Redesigning a nanobody against an Arthrobacter META domain-containing protein

The target, a META domain-containing protein from Arthrobacter: MRTRFTFLALALLLGAAACAADPGGSGSPASPDDSGSGGPSPSSSAAGSAAGTWGNPENTREPSLELHEDGRLTGTDGCNRLMGQWALEEGKVIFKEVAMTMMACPDVDQWLASAVSAVPAADTLLVYDGAGNEIGTLTR

The starting nanobody, numbered sequentially along its chain: QVQLQESGGGLVQAGGSLRLSCAVSGITSSDYIMYWYRQAPGKQRELVAIISSDGSTNYADSAKGRFTISRDNTKNTVYLQMDNLKPEDTAVYYCNAFRDYDDYWGQGTQVTVSS

Here is the predicted structure of the unmutated complex.
Amino acid sequence: MRTRFTFLALALLLGAAACAADPGGSGSPASPDDSGSGGPSPSSSAAGSAAGTWGNPENTREPSLELHEDGRLTGTDGCNRLMGQWALEEGKVIFKEVAMTMMACPDVDQWLASAVSAVPAADTLLVYDGAGNEIGTLTR
Amino acid sequence: QVQLQESGGGLVQAGGSLRLSCAVSGITSSDYIMYWYRQAPGKQRELVAIISSDGSTNYADSAKGRFTISRDNTKNTVYLQMDNLKPEDTAVYYCNAFRDYDDYWGQGTQVTVSS
């Protein structure tokens, strides 16, 4: 039954001695036992603000990326499926070991296939090739 | 040996202007994505402006309309023109050259905007 855990209040540390009676007070919302979780510590802090979906994956004829929090990359350039890895380094997204399927789509601009790095800027991902040219953007 | 040397920082009143320079040696700046970043005390370093190898420019929302990044290839130098400065623009400004796995940083120049 214990699906709850009460680790949070430890940040206030020391306080107390040992056997202090500790009722839940009402008042400011900071009760520990029914312990209010302090402000949520976003578990995505390791991935930063770049993780998530860029573009619209429901539209398979347009480019999209999923930057998974575990460092995996999946997506499409509008024609071929992409898979690989990514990392965030000094606010830059670095694409690593990206592989793709090998279909031909003569009416699709597959610009995302050339991506080497990107920069998240608000709701836009600015994408660059290996020569440092901006080759496109994805929105979320 | 690659070096990025920022200059042009200083103290300025709100509403004023400064032009930062990043002198680049050891590489050709137009072969790289050139960035300006800034870091205020106690804050994370944040993007300010980008100029790509082909000359495309992009800006953080906080800089749009006030800041202009440019490059002079004959001097191998990147500039950040900062107009209508605000106290919240106070930070150390860093130049960065990035391409593939090359990641070079300058030492930074202090900009202080007094109200």

All structures and binding effects here are computer predictions, not measurements.

Design 1. What does N58H do to the binder's affinity for the target? Prediction: it raises it. In the binder's CDR2, Asn58 rests against target Leu126 and hydrogen bonds to target Glu134. Histidine keeps the first contact and gives up the second, while binder Arg99 gains a contact with target Ala131. A flat ring may suit the leucine surface better than a small amide. This design becomes the template, the best so far and the base for further replacements.

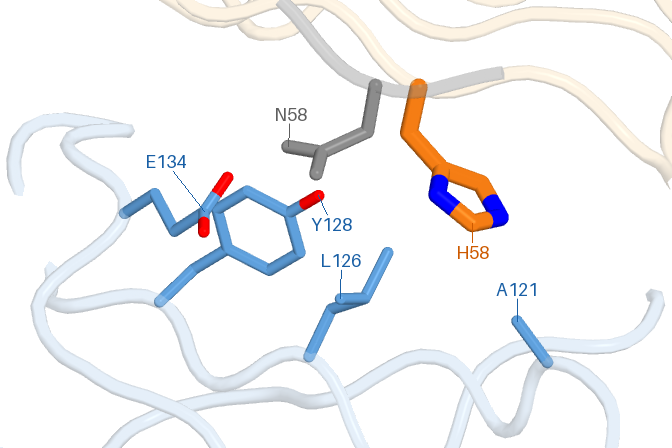
N58H, with the old side chain in gray, the new one in orange, and target Ala121, Leu126, Tyr128 and Glu134 in blue. These views use one predicted model apiece and draw its polar contacts as dashes; the text follows the consensus of the predictions, so the two can differ.

Design 2. Should the M34V variant bind worse than the template? Prediction: no, it should bind better. Neither methionine nor valine at this CDR1 position makes steady contact with the target, but the pose shifts. Binder Ser53 gains hydrogen bonds to target Asn133 as binder Asp54 eases away from it, and binder Asp31 takes over from Arg99 against target Ala131. The smaller, branched valine may act indirectly, by changing how the loops sit. M34V joins the template.

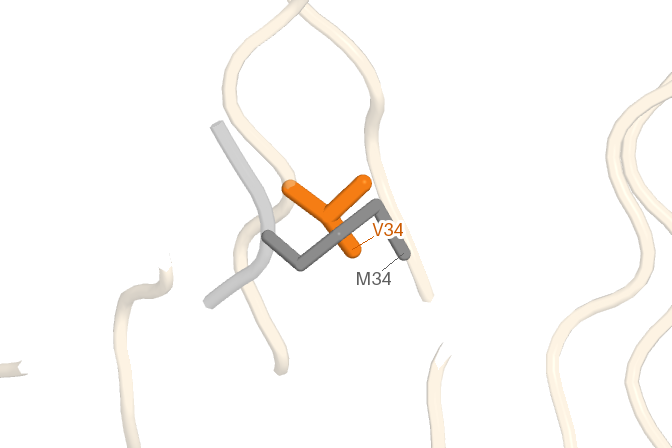
M34V, with no target residue close enough to be drawn.

Design 3. Is S53R tolerated without loss of affinity? Prediction: yes, with affinity about unchanged. Ser53 in CDR2 hydrogen bonds to the target loop of Ala131, Gly132 and Asn133. Of those contacts, arginine retains only the packing and the backbone-to-backbone bond with Gly132. The pose shifts, and binder Ser52 and Ser56 lose their packing too. The contacts do not explain why this costs so little. The template keeps serine.

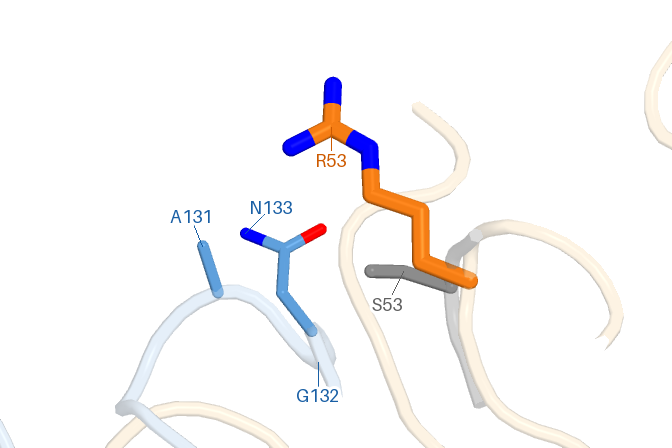
S53R beside target Ala131, Gly132 and Asn133.

Design 4. Does S52Y weaken or strengthen the binder's grip? Prediction: it weakens it greatly. Ser52 in CDR2 lies against target Tyr128. With tyrosine in its place, the binder has no reliable pose, so there are no new contacts to read. A plausible reason is that the site has room for little more than serine. The replacement is dropped.

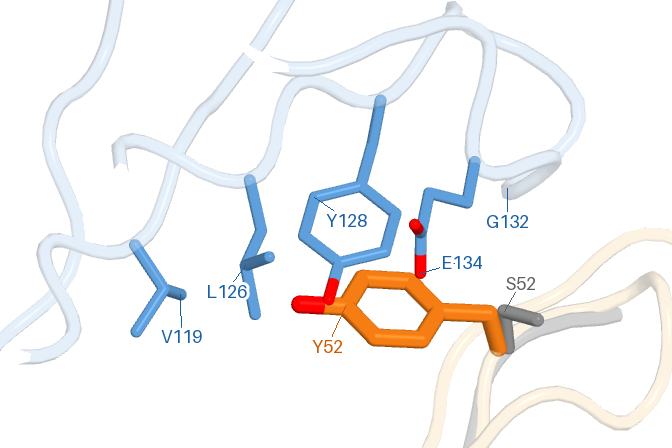
S52Y laid onto the template's pose, with target Val119, Leu126, Tyr128, Gly132 and Glu134.

Design 5. If you tried Y35Q+D103L, what would you anticipate for binding? Prediction: a large decline. Both original residues engage target Lys92, Tyr35 in CDR1 by packing and Asp103 in CDR3 through a salt bridge. The pair of replacements removes an aromatic surface and a complementary charge, and the variant cannot be placed with confidence. This design alone cannot say which loss matters more, and neither replacement is kept.

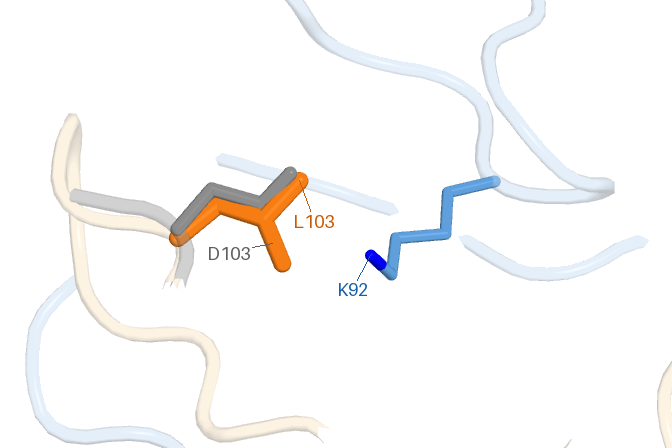
D103L laid onto the template's pose, with target Lys92.

Design 6. What does Y32L do to affinity? Prediction: it lowers it. Tyr32 in CDR1 only grazes target Ala131, and leucine makes no lasting contact. Elsewhere, binder Asp31 leaves target Ala131, binder Tyr37 stops packing against target Glu90, and binder Ser53 loses its bond to the backbone of target Asn133, although binder Asp54 regains contact there. Tyrosine may help position its neighbors, and it stays in the template.

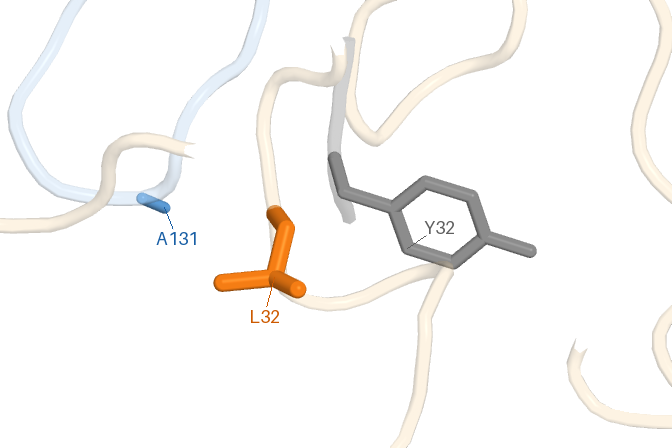
Y32L near target Ala131.

Design 7. Should the S52N variant bind worse than the template? Prediction: yes, far worse. Asparagine keeps serine's contact with target Tyr128 and adds hydrogen bonds to it and to target Glu134, which also bonds to binder His58. But the pose shifts, costing binder Tyr37 and Ser56 their packing and binder Ser53 its bond to the backbone of target Asn133. As with tyrosine, a side chain larger than serine seems to fit poorly, even when it adds bonds. Ser52 stays.

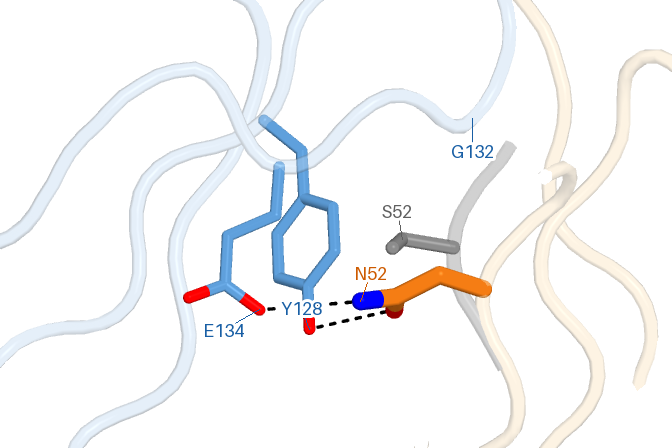
S52N with target Tyr128, Gly132 and Glu134.

Design 8. Is D54G+F98M tolerated without loss of affinity? Prediction: yes, and affinity even improves. Asp54 in CDR2 skims target Gly132 through Glu134, while glycine brushes only Asn133. In CDR3, Met98 keeps phenylalanine's contacts with target Ile94 and Ser117 but not Val116. Binder Tyr37 gains packing against target Lys92, and binder Ser56 trades packing for a hydrogen bond with target Glu134. Removing a negative charge near that glutamate may help, as may methionine's flexibility, but the effects cannot be separated. Both replacements join the template.

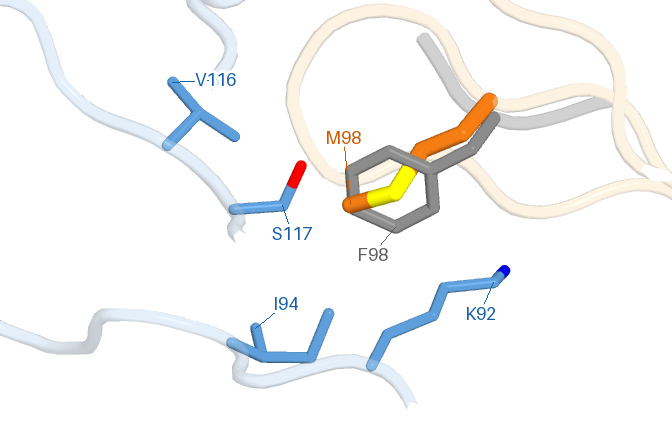
F98M with target Lys92, Ile94, Val116 and Ser117.

Design 9. Does D100N weaken or strengthen the grip? Prediction: neither, it is essentially unchanged. Asp100 in CDR3 bonds to target Gly130 backbone to backbone. Asparagine preserves that bond and adds packing against the same glycine. A main-chain bond needs no particular side chain, which may be why the charge is dispensable. The template keeps Asp100.

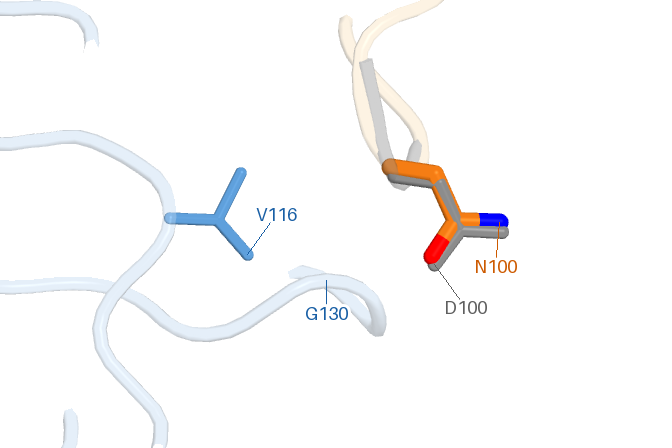
D100N with target Val116 and Gly130.

Design 10. If you tried I50D+S56T, what outcome would you expect? Prediction: a decline in binding. In the template's CDR2, Ile50 covers target Val119 and Ser56 bonds to target Glu134. The variant docks differently: Asp50 hydrogen bonds to target Thr60 and forms a salt bridge with target Arg61, while Thr56 has no steady partner. A charge probably suits the nonpolar valine poorly, though neither replacement is tested alone. Both are dropped.

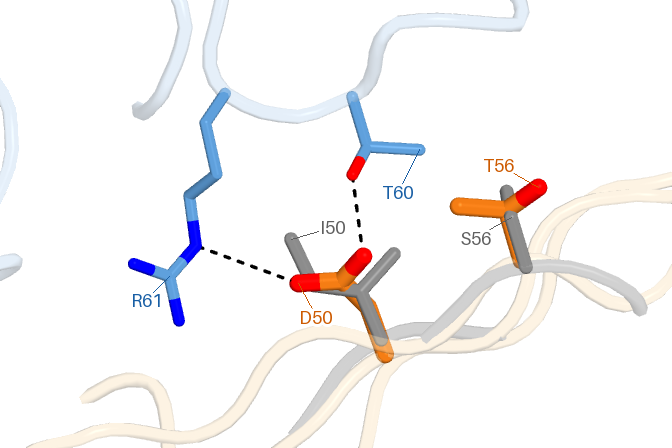
I50D+S56T, with the old binder laid onto the new pose near target Thr60 and Arg61.

Design 11. What does D103S do to affinity? Prediction: nothing meaningful; it holds steady. The salt bridge from binder Asp103 to target Lys92 gives way to a glancing contact, and the pose shifts. The bridge therefore looks optional. That points toward Y35Q as the problem in design 5, although leucine need not behave like serine. The template is unchanged.

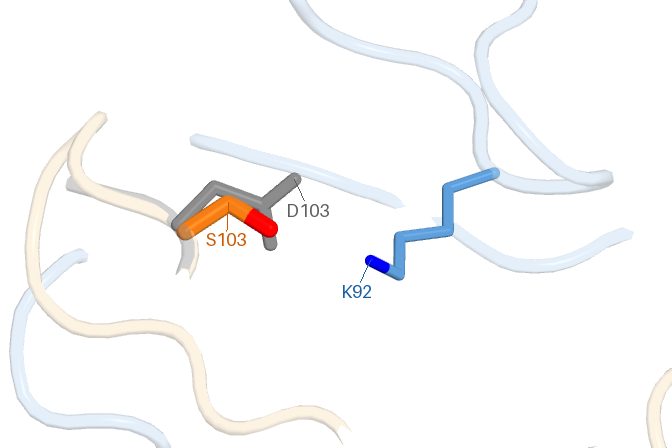
D103S beside target Lys92.

Design 12. Should the I50L+Y101H variant bind worse than the template? Prediction: no, about the same. Binder Leu50 still meets target Val119 and also reaches Tyr128. In CDR3, His101 keeps tyrosine's hydrogen bond to the backbone of target Phe95 and its contact with Val116, but loses Ile94. Each replacement preserves much of the original chemistry, so both may be neutral, or their effects may cancel. Neither is carried forward.

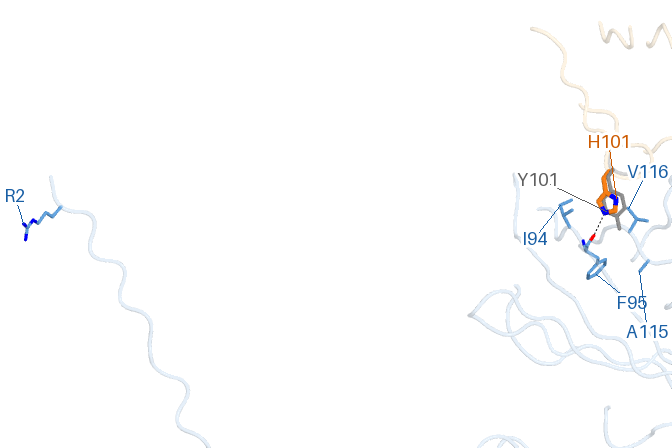
Y101H with target Arg2, Ile94, Phe95, Ala115 and Val116.

Design 13. Is Y35R+D100N tolerated without loss of affinity? Prediction: no, a great deal is lost. Binder Tyr35 normally lies against target Lys92 and binder Asp100 bonds to target Gly130, but this variant finds no convincing pose. Since D100N alone is neutral on the same template, Y35R is the likely cause. As with glutamine, the ring against the lysine is gone, and arginine may add charge repulsion. The template stands.

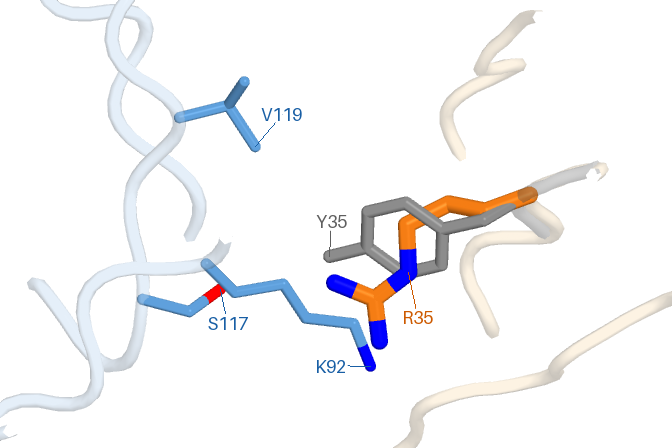
Y35R laid onto the template's pose, with target Lys92, Ser117 and Val119.

Design 14. Does Y32R weaken or strengthen the grip? Prediction: it weakens it. Arginine, like tyrosine, only brushes target Ala131. Binder Arg99 replaces Asp31 against that alanine, and binder Asp100 gains packing against target Gly130. These small exchanges do not clearly explain the loss, but together with Y32L the result suggests that the aromatic ring supports the shape of CDR1. Tyr32 stays.

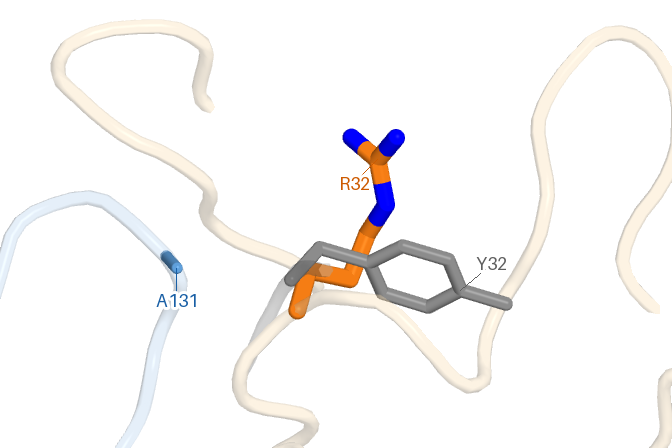
Y32R near target Ala131.

Design 15. If you tried Y35P+G54F, what would you anticipate? Prediction: a steep decline in binding. In the template, Tyr35 presses on target Lys92 and Gly54 just reaches target Asn133; the variant has no dependable pose to compare. Proline again removes the ring and may distort the backbone, while phenylalanine adds bulk beside the target loop. Either could contribute, and neither is kept.

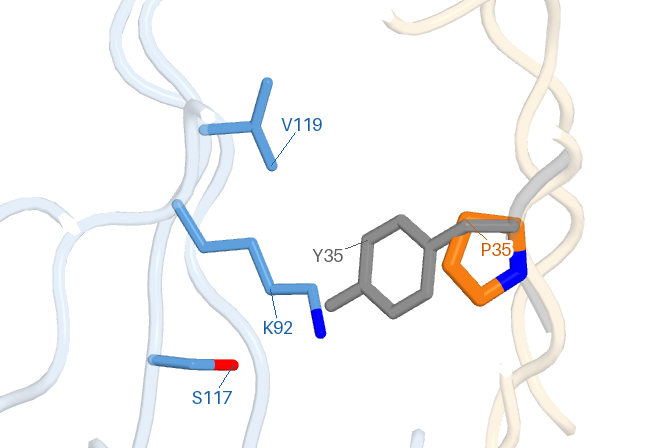
Y35P laid onto the template's pose, with target Lys92, Ser117 and Val119.

The best overall is design 8, which carries M34V+D54G+N58H+F98M. It has a confidently modelled interface and is predicted to bind far better than the starting nanobody.

Its sequence: QVQLQESGGGLVQAGGSLRLSCAVSGITSSDYIVYWYRQAPGKQRELVAIISSGGSTHYADSAKGRFTISRDNTKNTVYLQMDNLKPEDTAVYYCNAMRDYDDYWGQGTQVTVSS

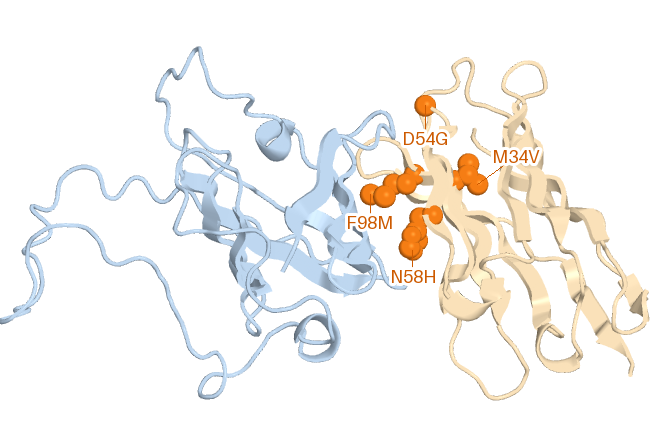
The final complex, with the target in pale blue, the binder in pale orange and the side chains that differ from the start as orange spheres.

What does this target want from a binder? Around target Glu90 and Lys92, the predictions favor aromatic packing backed by polar partners. Binder Tyr35, Tyr37 and Trp105 supply the rings, Arg45 the salt bridge and Asn96 a hydrogen bond. Of these, only Tyr35 is varied, and every design lacking it fares far worse.

Along the target's strands, they favor nonpolar or ring-shaped side chains: binder Ile50 on target Val119, binder His58 on target Ala121 and Leu126, and binder Met98 and Tyr101 around target Ile94. Near target Tyr128 and the loop that follows, the best design uses small residues, Ser52, Ser53, Gly54 and Ser56, alongside Ile33. Behind the contacts, the predictions favor Tyr32 and Val34 in the binder, while the charges at its positions 100 and 103 each appear optional.

The changes to avoid in the binder, on these predictions, are enlarging Ser52, removing the rings at 32 or 35, and probably putting a charge at 50. Extra hydrogen bonds are no guarantee of better predicted binding when the rest of the interface has to move to make them.